Designing a minibinder against a bacterial DUF4276 family protein

The starting design was a 63-residue minibinder that laid two helices against a mostly helical patch of a bacterial DUF4276 family protein. All structures and binding outcomes described here came from computation, and none was measured in an experiment.

Target sequence: MSRPPSWTVVLIVEDDSDGQALKALVKRLGLPIRLDWLPAHGIGEIKRRGRLLIALARDRIRDGRGCMAVLLDRDGKDVARSEPHRTIRRLCKQEKVPLLLAVEALEAWLLADAGCAGWLGITSPSNVDSVAYPKKQVERAYRRRTGRPYTRRARRILAEKADGSAPEHSPSLRQVLAHLHDSPCGEVSPVR

Starting binder sequence: GLADLLRQRAFVLSLVRELTSRFRAYEASGSGATPDDRRKYAEFLAEAKGDLDELNRQIAAAS

Structure prediction before any mutation:
């Protein structure tokens, strides 16, 4: 049974461009959801104001016709032990809100998408979770392609090149999509 | 720097606006919020307004 057409997922994200990029990356997948987000001004603000952001996100999904999650870059961290991820993870468990991870950053998903990667002149790696510094790779390639720095606006422009193929090369995106599609924002599996 | 402080202020101002809107909705009784919810959001709003005041002081000092 598919979700109702008005089923909404609200993501707490580090920046507005993260939400915009994810929306572009999944646009052609035909997910039966409406994707919305609350941008913070960086992961530090999610750590500092997470209770507030969760409360605002819950208000947006009114009467259980949606769900919410927090989306972070893993950024090479041991999520259970390293700050700021440890505190955010603990808050998410306390509030029963899924914590979703882009491995190692959202830019890995851009590298995984053949439209985005091809535009950058890159062949998508077979498993982008193994790319240690995906943001640096995208930054370097974007500057090589355009002569301009990779900014938040550039992230949005690049993401609009997406053809929907990112899940083929990104286990972390497949996990995110499973939470968005099959289990309405269910709890993320513990990190081993 | 001043540019980062201005960005932080814009973010905190957006929080104040959203919290104010939610508080007004609770006061209008259309939301169905509990007394605990109203108290929680009032506390959030007071905290955000305090942060905004501090950012304004920092911006003035940096200008």
């Amino acid at each position: 049974m598919s979700r109702p057409p008005s089923w909404t997922v609200v993501l707490i994200v580090e920046d507005d461009s993260d939400g915009q990029a994810l929306k572009a990356l999944v646009k052609r997948l035909g997910l039966p959801i409406r994707l919305d987000w609350l941008p913070a001004h960086g992961i530090g603000e999610i750590k500092r104001r997470g209770r507030l952001l969760i409360a605002l996100a819950r208000d947006r999904i009114r009467d259980g016709r949606g769900c919410m999650a927090v989306l972070l870059d893993r950024d090479g961290k041991d999520v259970a032990r390293s700050e700021p991820h440890r505190t955010i993870r603990r808050l998410c468990k306390q509030e029963k809100v899924p914590l979703l991870l882009a491995v190692e950053a959202l830019e890995a998903w851009l590298l995984a998408d053949a439209g985005c990667a091809g535009w950058l002149g890159i062949t998508s790696p077979s498993n982008v979770d193994s790319v240690a510094y995906p943001k640096k790779q995208v930054e370097r390639a974007y500057r090589r392609r355009t002569g301009r720095p990779y900014t938040r606006r550039a992230r949005r422009i690049l993401a609009e090149k997406a053809d929907g193929s990112a899940p083929e090369h990104s286990p972390s995106l497949r996990q995110v999509l499973a939470h968005l599609h099959d289990s309405p924002c269910g709890e993320v599996s513990p990190v081993r | 720097g001043l540019a980062d402080l201005l960005r932080q202020r814009a973010f905190v101002l957006s929080l104040v606006r959203e919290l104010t809107s939610r508080f007004r909705a609770y006061e209008a009784s259309g939301s169905g919020a509990t007394p605990d919810d109203r108290r929680k959001y009032a506390e959030f709003l007071a905290e955000a307004k305090g942060d905004l005041d501090e950012l304004n002081r920092q911006i003035a000092a940096a200008s």

On the binder's first helix, Phe11 rested against target Ala40, His41, Glu45 and Arg49. Binder Leu15 and Leu19 covered target Leu52, and farther along, binder Glu18 and Arg22 formed salt bridges with target Arg60 and Asp59, respectively. From the second helix, Phe44 lay against target Arg51, Leu52 and Ala55, Tyr41 reached the backbone of Ala55, and Asp51 paired with target Arg48 and Arg49. Each trial made replacements in the binder and was compared with the parent, meaning the best design up to that point.

Trial 1 was V12W+D51E. Binder Val12 only grazed target Arg49, while binder Asp51 made salt bridges to Arg48 and Arg49. With these replacements, the predicted association with the target deteriorated. The variant could not be placed on the target with confidence. A bulky tryptophan may have crowded Arg49, or the longer glutamate may have fitted the arginines poorly, but the two effects could not be separated.

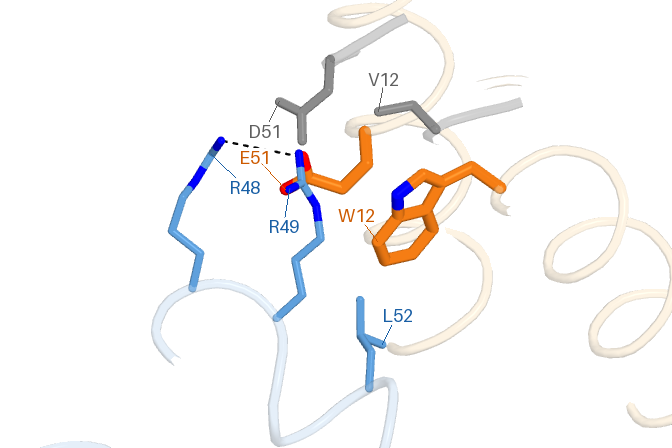
V12W+D51E near target Arg48, Arg49 and Leu52, with old side chains in gray, new ones in orange and target residues in blue. Only one of the repeated predictions is pictured each time, with dashes for its possible hydrogen bonds; the text follows the consensus of the predictions, so the two can differ.

Trial 2 was F11L+R22L. Binder Phe11 lay against target Ala40, His41, Glu45 and Arg49, and binder Arg22 lay on Leu56 while pairing with Asp59. The result was a decline in computed binding, with no reliable placement. The pair removed both an aromatic ring and a positive charge, and either loss could have mattered.

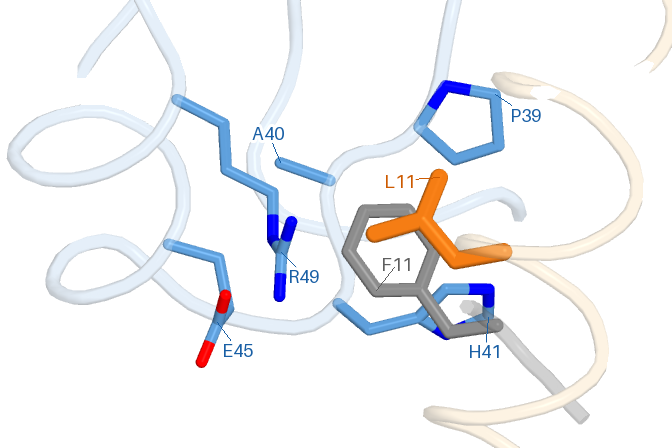
The F11L replacement beside target Ala40, His41, Glu45 and Arg49.

Trial 3 was E18A. Binder Glu18 rested on target Leu56 and formed a salt bridge with Arg60. Predicted binding went down, and the binder's position became uncertain. Alanine has neither the reach nor the charge of glutamate, so it probably gave up both interactions.

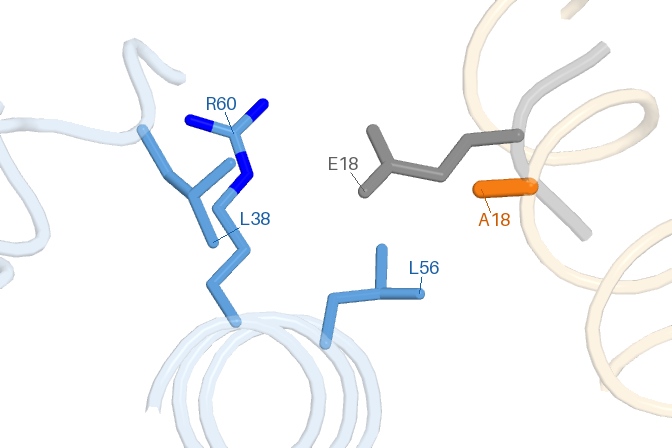
E18A with target Leu38, Leu56 and Arg60.

Trial 4 was L15F+R22A. Binder Leu15 sat against target Arg49 and Leu52, and binder Arg22 against Leu56 and Asp59. In a word, the prediction was worse. No dependable complex emerged. Phenylalanine may have been too large for the middle of the interface, and alanine could not pair with Asp59, but neither replacement was tried alone.

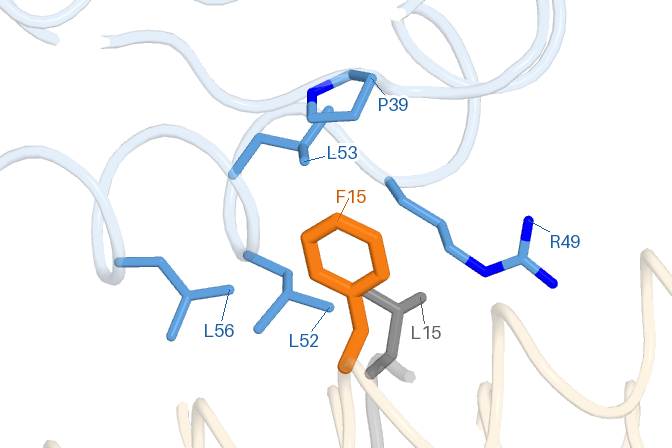
The L15F replacement among target Arg49, Leu52, Leu53 and Leu56.

Trial 5 was R7Q, at a binder position that just brushed target His41. The replacement was about neutral for predicted binding. Gln7 settled against His41, and binder Tyr41 picked up a hydrogen bond to target Asp59, but these contacts brought no clear benefit and the parent was kept.

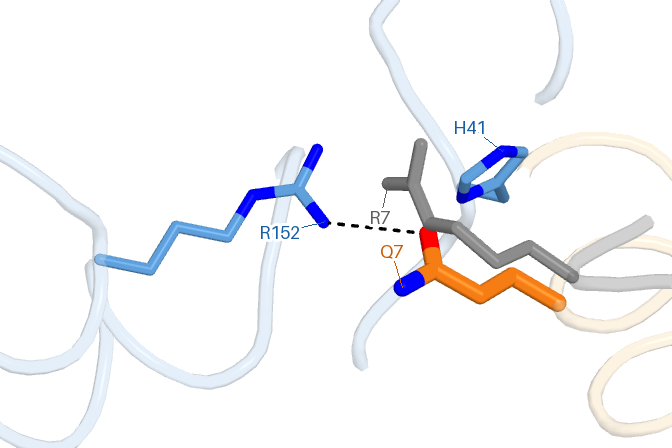
R7Q with target His41 and Arg152.

Trial 6 was D53E. Binder Asp53 had no lasting contact with the target. In the model, the variant held the target about as firmly as the parent did. Glu53 also stayed clear of it, as might be expected when one acid replaces another outside the interface. The starting design remained the parent.

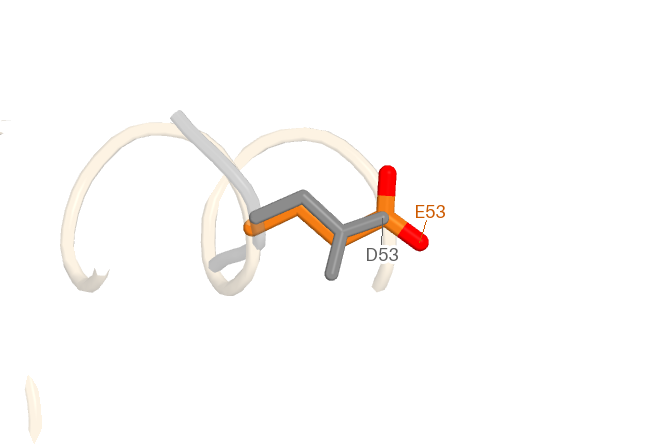
D53E, with no target residue near enough to be drawn.

Trial 7 was Y41F. The hydroxyl of binder Tyr41 had been hydrogen-bonded to the backbone of target Ala55. The predicted association improved greatly. Phe41 lay against Ala55, Leu56 and Asp59, and at the other end of the interface binder Gln8 gained hydrogen bonds to target Arg48 and Arg49. Binder Leu19 left target Leu52, and binder Phe44 left Arg51. Losing the hydroxyl probably let the ring settle on a largely nonpolar surface and the whole binder shift slightly. This variant became the parent.

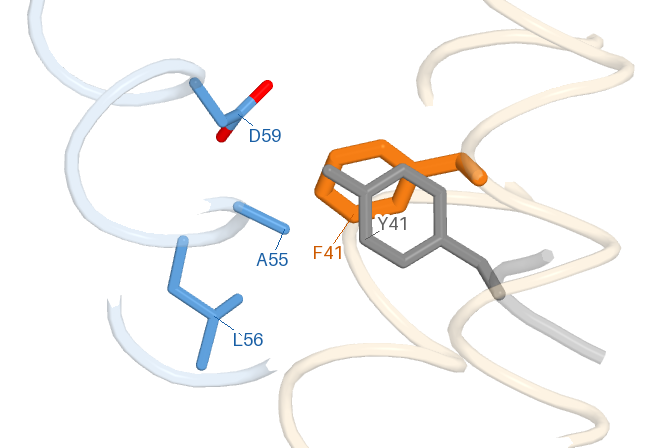
Y41F beside target Ala55, Leu56 and Asp59.

Trial 8 was F11L alone. In the new parent, binder Phe11 touched target Leu53 as well as Ala40, His41, Glu45 and Arg49. The replacement brought a steep decline in computed binding and left the placement in doubt. With the rest of this parent unchanged, the smaller leucine may have covered too little of that patch.

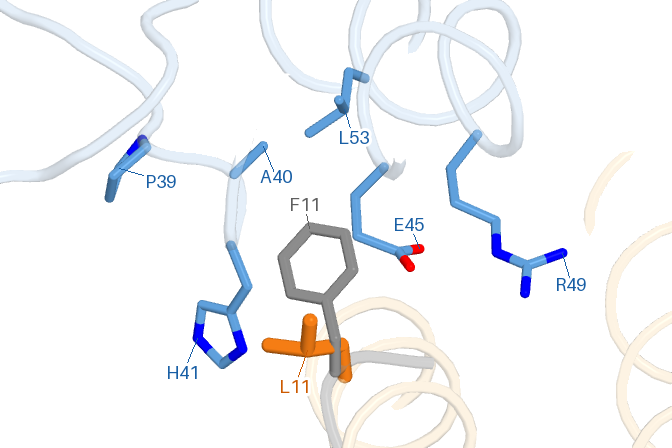
F11L laid onto the parent's pose, near target Ala40, His41, Glu45, Arg49 and Leu53.

Trial 9 was E18P+F41L. Binder Glu18 touched target Leu56 and paired with Arg60, while binder Phe41 covered Ala55, Leu56 and Asp59. Predicted binding went down sharply. Pro18 still touched Leu56 but made no salt bridge, and Leu41 had no consistent contact. Binder Gln8 also lost target Arg48, and binder Tyr26 lost its hydrogen bond to Asp59. Proline tends to distort a helix and leucine offers less surface than a phenyl ring, so both may have contributed.

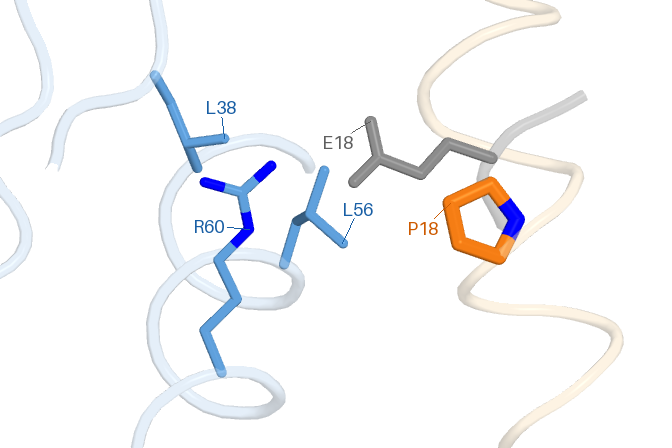
The E18P replacement with target Leu38, Leu56 and Arg60.

Trial 10 was L19R. In this parent, binder Leu19 rested on target Leu56. The prediction came out far worse, and the binder had no well-defined position. One possible reason is that, as this parent sat, a long charged side chain was hard to accommodate among the target's leucines.

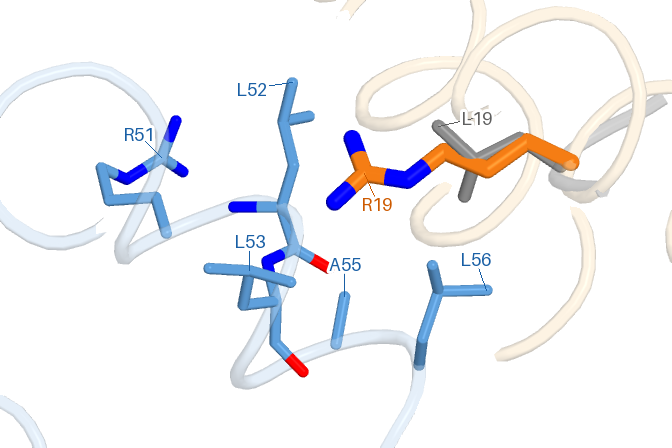
L19R laid onto the parent's pose, near target Leu52, Leu53, Ala55 and Leu56.

Trial 11 was F11S, again replacing the binder ring that spanned target Ala40, His41, Glu45, Arg49 and Leu53. It was a large loss for predicted binding. No trustworthy pose was found. Small, polar serine presumably left most of the patch uncovered.

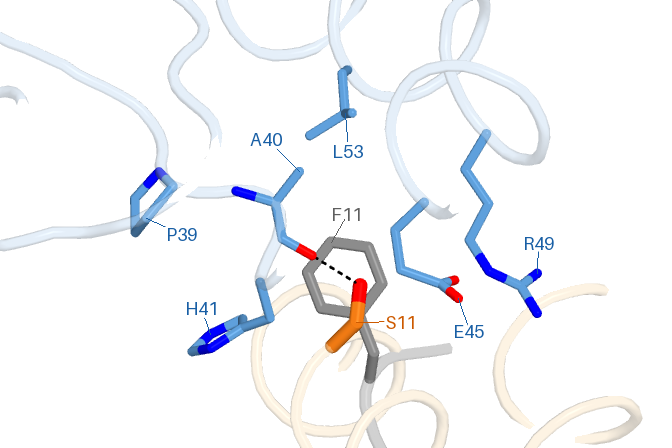
F11S with target Ala40, His41, Glu45, Arg49 and Leu53.

Trial 12 was F41H. Binder Phe41 lay on target Ala55, Leu56 and Asp59. With histidine there, the modelled binder held the target less firmly. His41 of the binder kept no stable contact with the target. Together with the tyrosine of the starting design, this suggested that a ring was not enough and that the position preferred one without polar atoms.

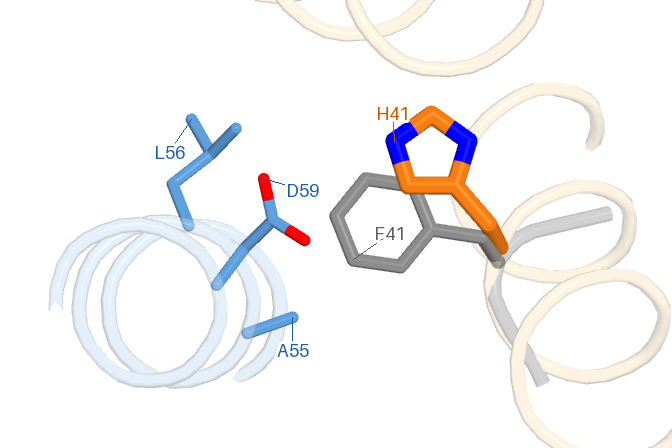
F41H beside target Ala55, Leu56 and Asp59.

Trial 13 was A48I. Binder Ala48 made only light contact with target Leu52. The predicted association deteriorated badly, and the complex could not be modelled with confidence. The gap over Leu52 was probably too narrow for isoleucine, whose branched side chain also suits a helix less well than alanine does.

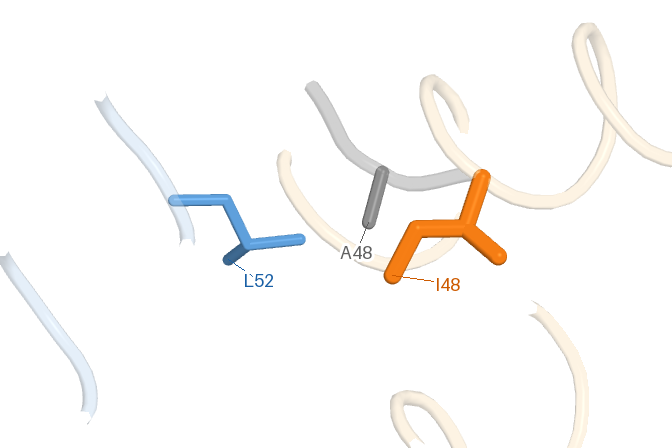
A48I next to target Leu52.

Trial 14 was R22H+Y26Q. Binder Arg22 paired with target Asp59, though it lay near the like charge of Arg62. Binder Tyr26 rested on Asp59 and Arg62 and hydrogen-bonded to both. What followed was a large decline in computed binding. His22 made a hydrogen bond to Asp59 in place of the salt bridge, Gln26 did not stay in touch with the target, and binder Asp51 no longer lay closely against Arg49. A weaker hold around Asp59 was the likely cause, though it could not be assigned to one replacement.

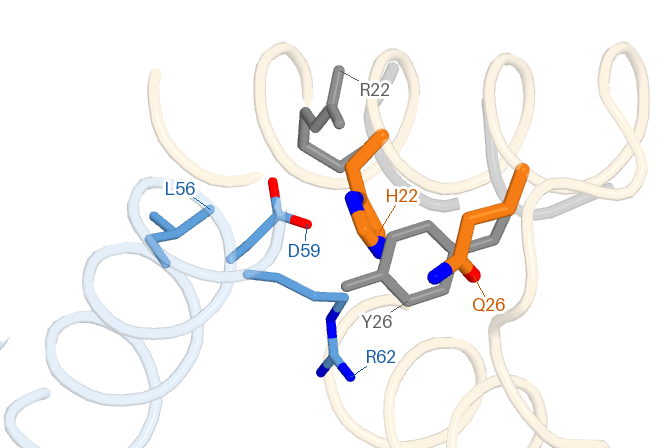
R22H+Y26Q with target Leu56, Asp59 and Arg62.

Trial 15 was E18R, reversing the charge of the binder residue that lay on target Leu56 and paired with Arg60. Predicted binding fell a long way. Arg18 still touched Leu56 but put a positive charge beside Arg60, and binder Phe11 lost contact with target Arg49. Alanine, proline and arginine at position 18 had all appeared in poorer designs, which pointed to the value of an acid facing Arg60.

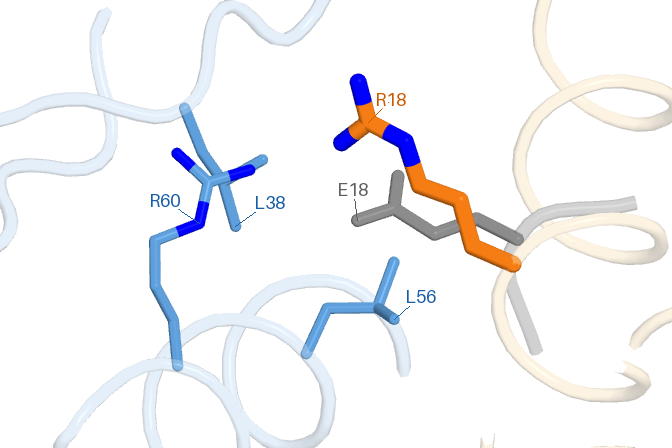
E18R with target Leu38, Leu56 and Arg60.

Trial 16 was F11L+L19R. Binder Phe11 covered target Ala40, His41, Glu45, Arg49 and Leu53, and binder Leu19 touched Leu56. In a word, the prediction was better, even though each replacement alone had been far worse in the same parent. Leu11 kept Ala40, His41 and Glu45. Arg19 lay along Leu56 and formed a salt bridge with Asp59, despite the nearby positive charge of target Arg62. Binder Arg22 gave up its own bridge to Asp59 and moved against Arg60, binder Leu15 traded Arg49 for Leu53, and binder Gln8 lost its hydrogen bond to Arg48. The smaller residue at 11 may have allowed a shift that brought Arg19 to the acid, but the contacts did not establish why both were needed. The pair was carried forward.

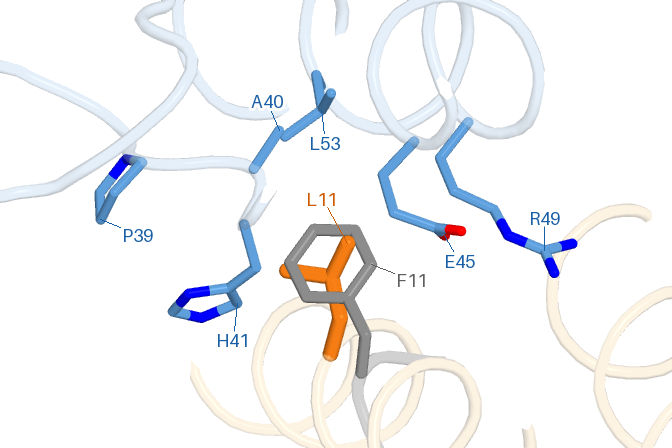
The F11L replacement with target Ala40, His41, Glu45, Arg49 and Leu53.

Trial 17 was Y26R. By now binder Tyr26 touched only target Arg62. The replacement was a gain for predicted binding. Arg26 formed salt bridges with target Asp59 and Asp63, binder Arg22 regained its bridge to Asp59 and hydrogen-bonded to that residue's backbone, and binder Asp37 paired with target Arg62. Arginine could pair with both acids in a way that neutral tyrosine or glutamine could not, which apparently outweighed its closeness to Arg62. This variant became the parent.

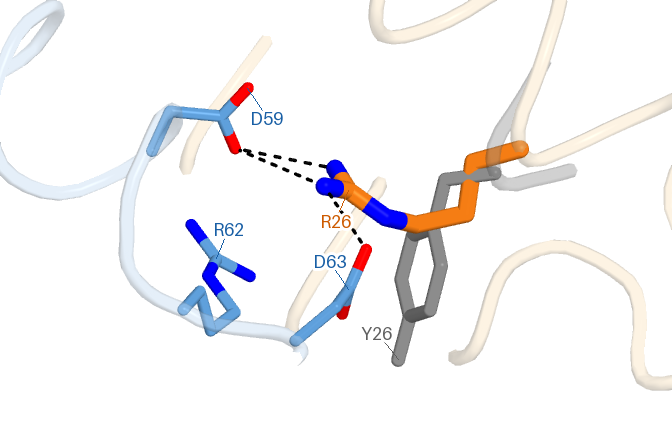
Y26R among target Asp59, Arg62 and Asp63.

Trial 18 was D51W. Binder Asp51 lay against target Arg49 and formed a salt bridge with it. The variant was predicted to hold the target far less firmly, and its placement was unreliable. Tryptophan removed the negative charge and added considerable bulk, and either could have disturbed the fit at Arg49.

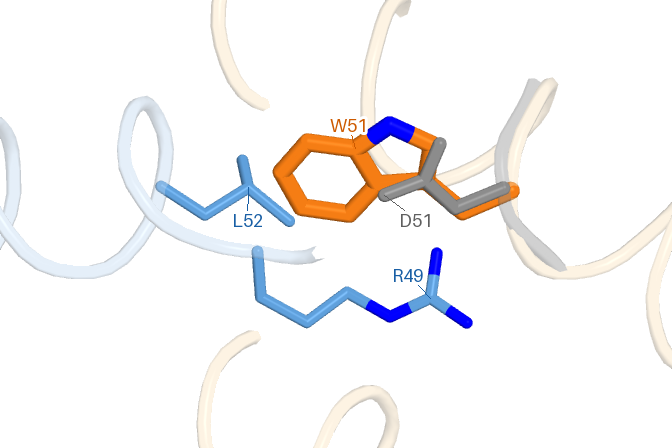
D51W laid onto the parent's pose, near target Arg49 and Leu52.

The best design overall was the one from trial 17, carrying F11L+L19R+Y26R+Y41F. Its predicted binding was far better than that of the starting design, and its interface was modelled with confidence.

Final binder sequence: GLADLLRQRALVLSLVRERTSRFRAREASGSGATPDDRRKFAEFLAEAKGDLDELNRQIAAAS

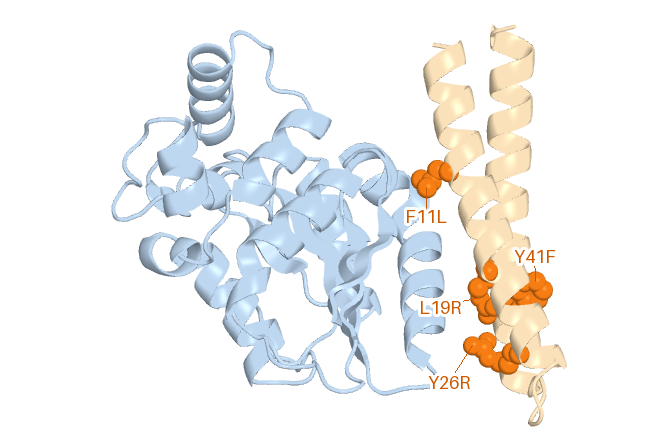
The whole final complex, with the target in pale blue, the binder in pale orange and side chains that differ from the start as orange spheres.

Taken together, the predictions favored a close-fitting nonpolar center with matched charges around it. In the final design, binder Leu15, Phe44 and Ala48 covered target Leu52, Leu53, Ala55 and Leu56 between them, while Leu11 lay on Ala40, His41 and Glu45. Phenylalanine was the preferred residue at binder position 41, although it was no longer among the final design's direct contacts. Position 11 appeared to need a sizeable nonpolar side chain, with leucine favored only alongside Arg19, and Arg19 only alongside Leu11.

Around that center, the predictions favored arginines at binder positions 19, 22 and 26 facing target Asp59, with Arg26 also reaching Asp63. The target's arginines were met by acids, with binder Glu18 at Arg60, Asp51 at Arg49 and Asp37 at Arg62, and binder Gln8 added a hydrogen bond to Arg49. The replacements tried at binder positions 7 and 53 made little difference. The predictions argued against removing or reversing the charge at 18, putting serine at 11, having a polar ring at 41, and adding bulk at 48 or 51.